# Case study: a helical minibinder against an ArsR-type domain

The target is an HTH arsR-type domain-containing protein, and the starting design is an 89-residue minibinder with three helices.

Target sequence: MEEKLKFIQKSELLKALAHPTRLCIVKDLMEKESNVTNIQECLDLPQSTVSQHLFKLKAAGIIKGERKGLEISYQVINDDIRKIIKILFP

Starting design: SLKEELEEIAEEYIKEFARKQAQYKRKMKKADEEDAESVFLNHREFVDRLTNDFARKYYNFVDEAEDEEEEDELEDVNVEFFDKLDDFL

All structures and outcomes here are computed rather than measured, and each change in binding reflects how a structure prediction model rates that variant's interface.

The binder lies across two helical stretches of the target. Glu37, Phe40 and Leu41, on binder helix 2, meet the stretch near the target's N-terminus, around Ile8. Binder helix 3 runs along the other, from target Gln47 to Ala59, with a hydrogen bond from Glu75 at one end and a salt bridge from Asp86 at the other. Binder Phe17, Thr51, Phe82, Leu85 and Leu89 gather around target Phe55. Every substitution below is made in the binder and compared with the running best.

## Round 1: E75D and F82Y

Both positions are on helix 3. Glu75 hydrogen-bonds to the backbone of target Gln47 and Ser48, while Phe82 rests against target Gln52 and Phe55.

The pair is predicted to be neutral, and the starting design stays. Asp75 hydrogen-bonds to Ser48, and Tyr82 keeps the ring's contacts while adding target Ser51. Each substitution preserves the basic chemistry of its position, which probably explains the tolerance.

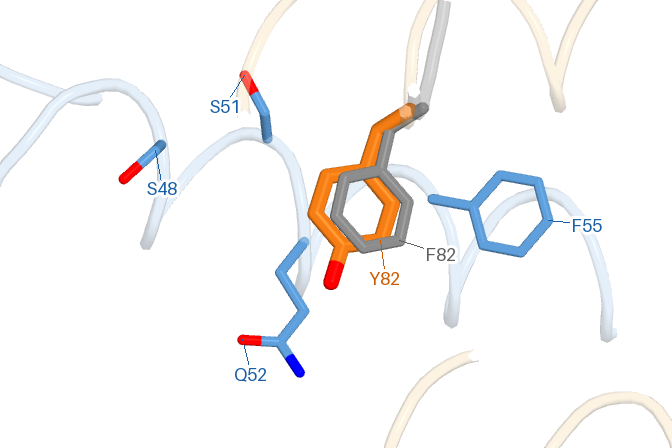
F82Y beside target Ser48, Ser51, Gln52 and Phe55, with the old side chain in gray, the new one in orange and target residues in blue. Only one of the repeated predictions is pictured each time, with dashes for its possible hydrogen bonds; the discussion ignores those that don't recur across predictions.

## Round 2: V47T

Val47, on helix 2, only grazes target Phe55. Threonine has a similar shape, with a hydroxyl replacing one methyl.

Predicted affinity is essentially unchanged, and valine is retained. Thr47 sits more firmly against Phe55, but the closer contact brings no evident benefit.

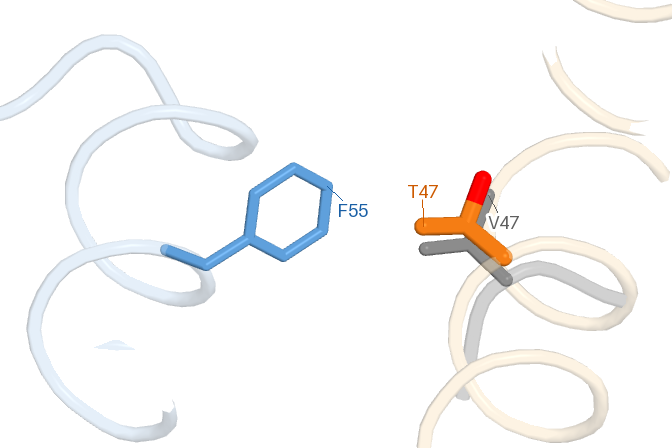
V47T next to target Phe55.

## Round 3: V79L and L85H

On helix 3, Val79 touches target Gln47 and Leu85 touches target Phe55.

Predicted affinity decreases sharply, and both substitutions are dropped. The model can no longer place the binder reliably. Histidine may be too polar for the cluster around Phe55, or leucine too large beside Gln47; the pair does not separate these possibilities.

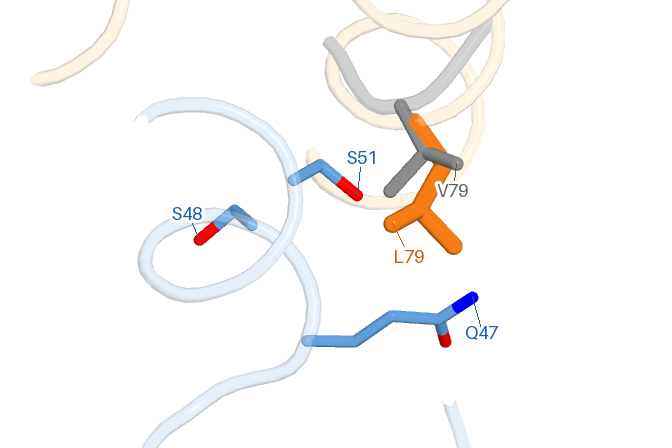
V79L laid onto the earlier design's pose, with target Gln47, Ser48 and Ser51.

## Round 4: R44V and D86M

Arg44, on helix 2, brushes target Glu12, Ala59 and Ala60. Asp86, on helix 3, forms the salt bridge with target Lys58.

Together they are predicted to improve binding, and the variant becomes the running best. Val44 settles against Glu12. Met86 lies against target Leu54, Phe55 and Lys58, and its backbone hydrogen-bonds to Lys58. Binder Val47 also closes on Phe55, while binder Asn52 loses a hydrogen bond to target Lys56. Added nonpolar packing plausibly outweighs the salt bridge, since exposed ion pairs often contribute little, though neither substitution can be credited alone.

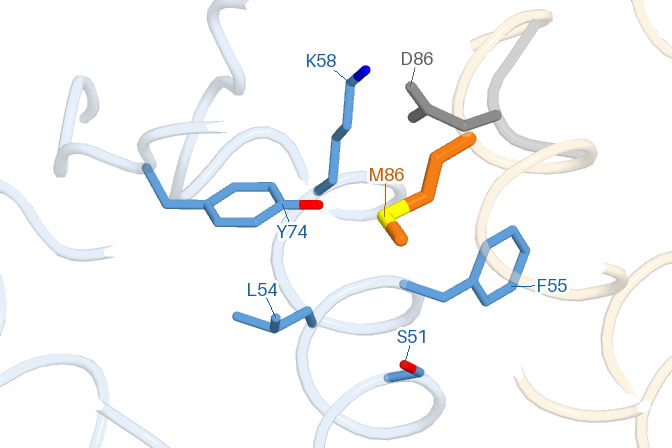
D86M among target Ser51, Leu54, Phe55, Lys58 and Tyr74.

## Round 5: E37D

In the running best, Glu37 on helix 2 touches target Ile8 and forms a salt bridge with target Lys4.

Shortening it is predicted to be neutral, so glutamate stays. Asp37 keeps both interactions, suggesting that either acid has enough reach to meet the flexible lysine.

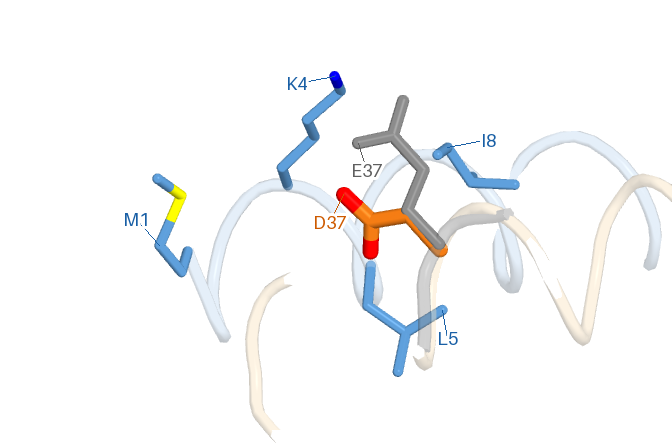
E37D with target Met1, Lys4, Leu5 and Ile8.

## Round 6: F17H

Phe17 reaches from helix 1 to touch target Phe55.

The substitution is predicted to be strongly deleterious and is discarded. No dependable binding pose emerges. Histidine keeps a ring but is smaller and more polar, so it probably weakens the nonpolar cluster around Phe55, and perhaps the packing between the binder's own helices.

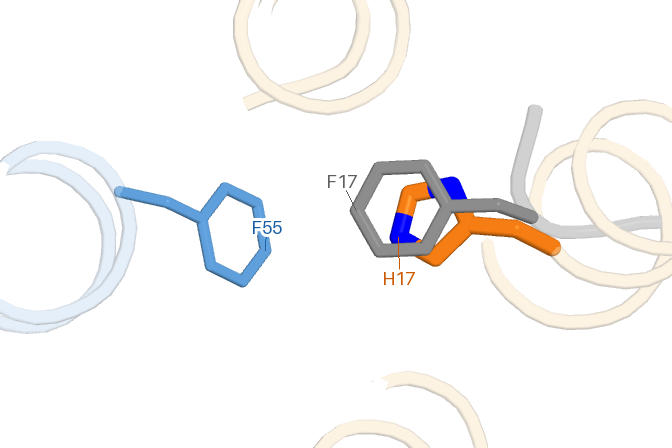
F17H beside target Phe55.

## Round 7: E75P

Glu75, on helix 3, now lies against target Ser48 and hydrogen-bonds to it, including to its backbone.

Predicted affinity decreases, and the running best stands. Pro75 makes only glancing contact with Ser48. Losing the carboxylate's hydrogen bonds is the likely cost, and proline may also distort the helix.

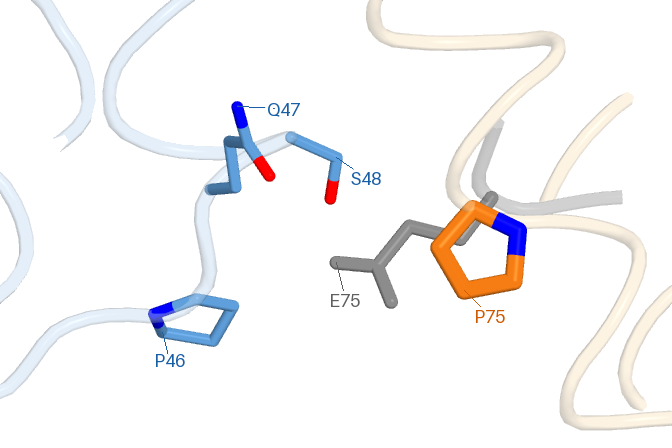
E75P near target Pro46, Gln47 and Ser48.

## Round 8: N78L

Asn78 sits about a turn further along helix 3 and also touches target Ser48.

Predicted affinity increases greatly, and Leu78 joins the running best. It touches the same serine, so the contacts do not explain the gain. Leucine favors helices more than asparagine does and is easier to bury, and either property might contribute.

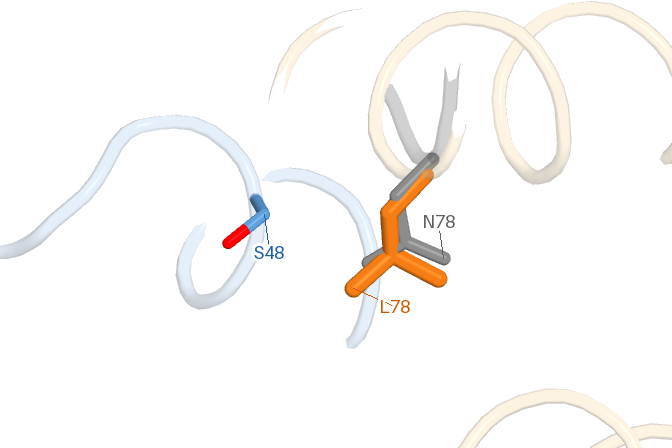
N78L next to target Ser48.

## Round 9: K27R and L41Q

Lys27, on helix 1, has no consistent contact with the target. Leu41, on helix 2, leans on target Ile8.

The pair leaves predicted binding about the same and is not adopted. Arg27 likewise stays clear of the target, and Gln41 still touches Ile8. Glutamine's methylene groups may supply what contact this position needs.

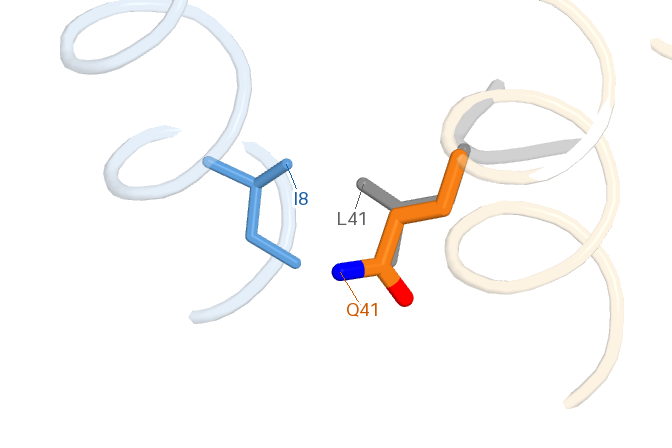
L41Q beside target Ile8.

## Round 10: E75D and V79A

Glu75 hydrogen-bonds to target Ser48 and the backbone of Gln47 and Ser48, and Val79 touches both residues. Each substitution shortens a helix 3 side chain.

The combination is predicted to be beneficial and is carried forward. Asp75 keeps a hydrogen bond to Ser48, Ala79 retains valine's partners, and binder Asp83 gains a hydrogen bond to target Ser51. Smaller side chains may let the helices sit closer. E75D brought no gain in round 1, but its partner and background differed, so the credit remains with the pair.

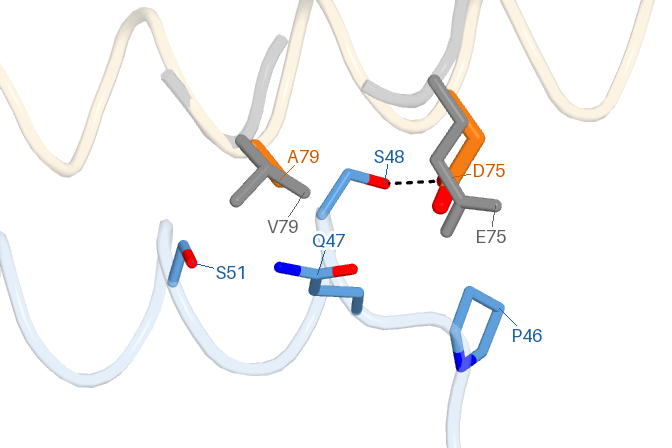
E75D and V79A with target Pro46, Gln47, Ser48 and Ser51.

## Round 11: T51Y

Thr51, on helix 2, is part of the group touching target Phe55.

Tyrosine here is predicted to impair binding, and threonine stays. Tyr51 hydrogen-bonds to target Gln52 and lies against Gln52 and Lys56, but no longer touches Phe55. The ring seems too large for threonine's place, and its new contacts apparently do not compensate.

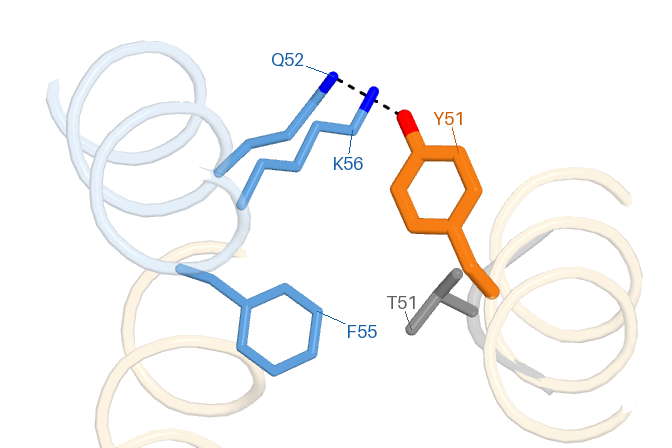
T51Y with target Gln52, Phe55 and Lys56.

## Round 12: D76G and F82Y

On helix 3, Asp76 has only a marginal contact with target Gln47, while Phe82 now spans target Ser51, Gln52 and Phe55.

Predicted affinity holds roughly steady, and neither substitution is kept. Gly76 has no lasting target contact, and Tyr82 meets the same residues as phenylalanine. The acid at 76 appears dispensable.

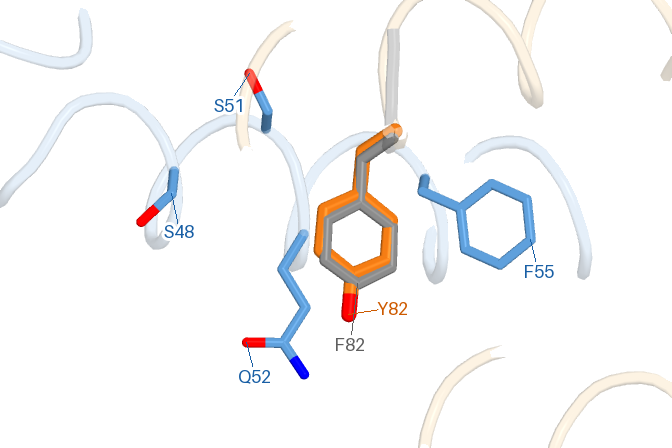
F82Y against target Ser48, Ser51, Gln52 and Phe55.

## Round 13: F82Y

The same substitution is now made alone, adding a hydroxyl to the ring that covers target Ser51, Gln52 and Phe55.

It is predicted to be neutral, leaving the running best as it was. Tyr82 reproduces those contacts and forms no hydrogen bond to the target. The ring probably does the work, with the hydroxyl merely accommodated.

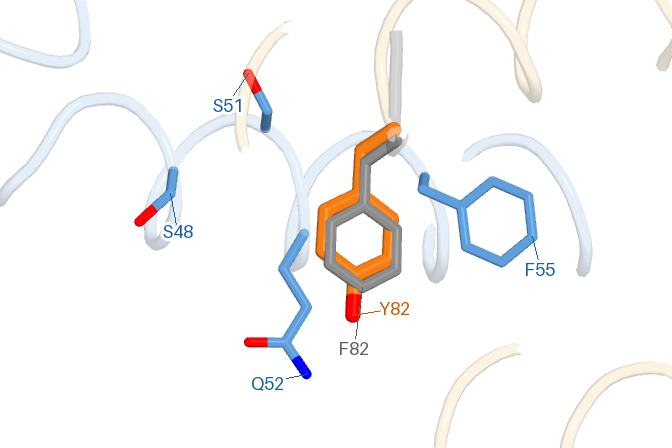
F82Y with target Ser48, Ser51, Gln52 and Phe55.

## Round 14: F40L and F82N

Phe40, on helix 2, covers target Leu5, Ile8, Gln9 and Glu12. Phe82 covers Ser51, Gln52 and Phe55 on the target's other stretch.

Replacing both is predicted to impair binding severely, and the variant is set aside. Its placement on the target becomes uncertain. Removing a broad aromatic surface from each half of the interface is a plausible cause, although one loss might account for it all.

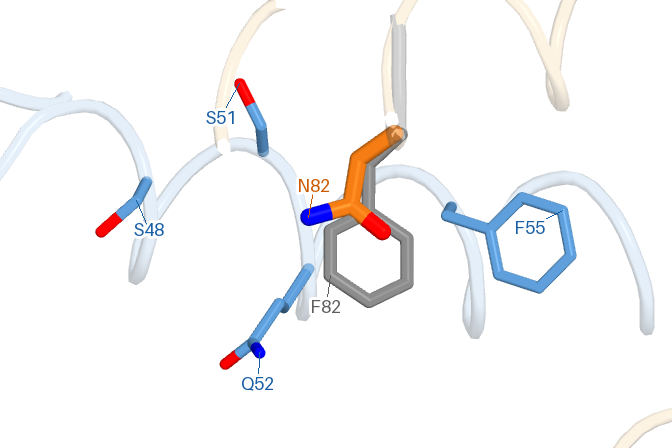
F82N near target Ser48, Ser51, Gln52 and Phe55.

## Round 15: F40H and L85Y

Phe40 lies along the target's N-terminal helix from Leu5 to Glu12, and Leu85, on helix 3, rests against target Phe55.

Predicted affinity decreases steeply, so both original residues remain. The model finds no convincing arrangement of the complex. Histidine may be too polar beside Leu5 and Ile8, and tyrosine may crowd Phe55, but their effects cannot be told apart.

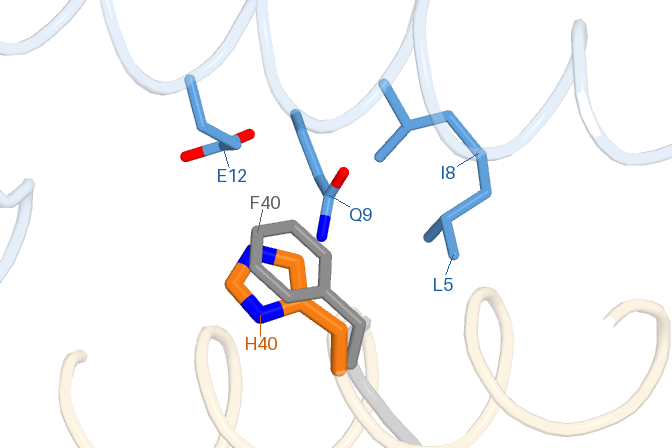
F40H laid onto the earlier design's pose, with target Leu5, Ile8, Gln9 and Glu12.

## Round 16: L41F and D75F

Leu41, on helix 2, touches target Ile8, and Asp75, on helix 3, hydrogen-bonds to target Ser48.

The pair is predicted to be highly deleterious and is not kept. The binder has no well-defined position on the target. Phenylalanine at 75 cannot supply the side-chain hydrogen bond, which echoes the proline result, but extra bulk at 41 could also be responsible.

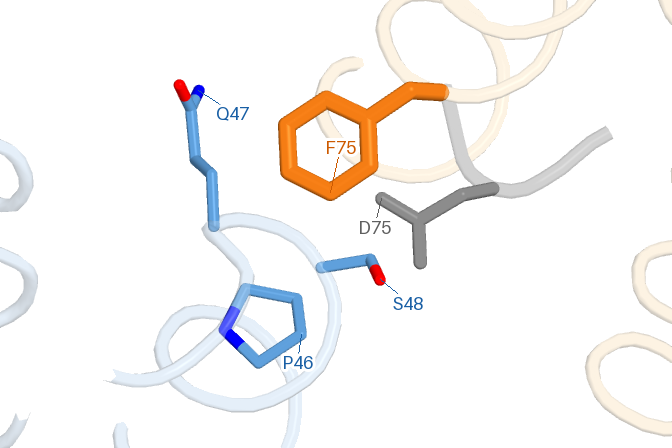
D75F near target Pro46, Gln47 and Ser48.

## The final design

The overall best is the round 10 design, carrying R44V, E75D, N78L, V79A and D86M. Its interface is confidently modelled, and its predicted binding is far better than that of the starting design.

Final sequence: SLKEELEEIAEEYIKEFARKQAQYKRKMKKADEEDAESVFLNHVEFVDRLTNDFARKYYNFVDEAEDEEEEDELDDVLAEFFDKLMDFL

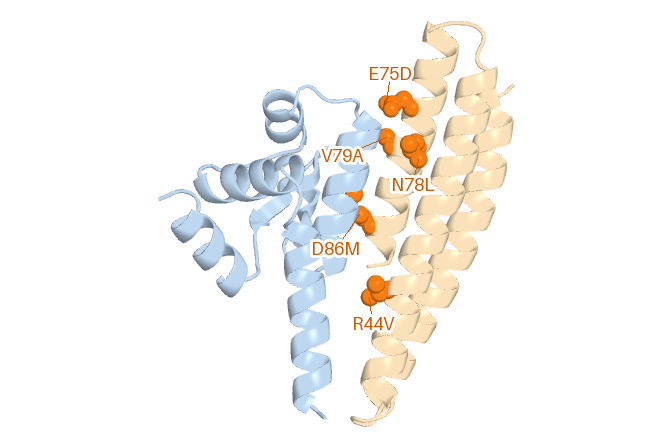
The whole final complex, with the target in pale blue, the binder in pale orange and side chains that differ from the start as orange spheres.

## What this target wants from a binder

The predictions favor a largely nonpolar enclosure for target Phe55, built from binder Phe17, Val47, Thr51, Phe82, Leu85, Met86 and Leu89. Position 82 accepts phenylalanine or tyrosine, and 51 suits threonine better than a large ring. Methionine at 86, introduced with valine at 44, is preferred to the original charged residues.

Around target Gln47 and Ser48, the favored binder has an acid at 75 for hydrogen bonding, leucine at 78 and a small residue at 79, with Asp83 reaching target Ser51. On the target's N-terminal helix, binder Phe40 makes the broadest contact, while 37 tolerates either acid and 41 tolerates glutamine.

The predictions argue against histidine at 17, tyrosine at 51 and proline at 75. They also counsel caution in replacing Phe40 or Leu85, removing the ring at 82, or adding bulk at 41, 75 or 79, although that evidence comes only from paired substitutions.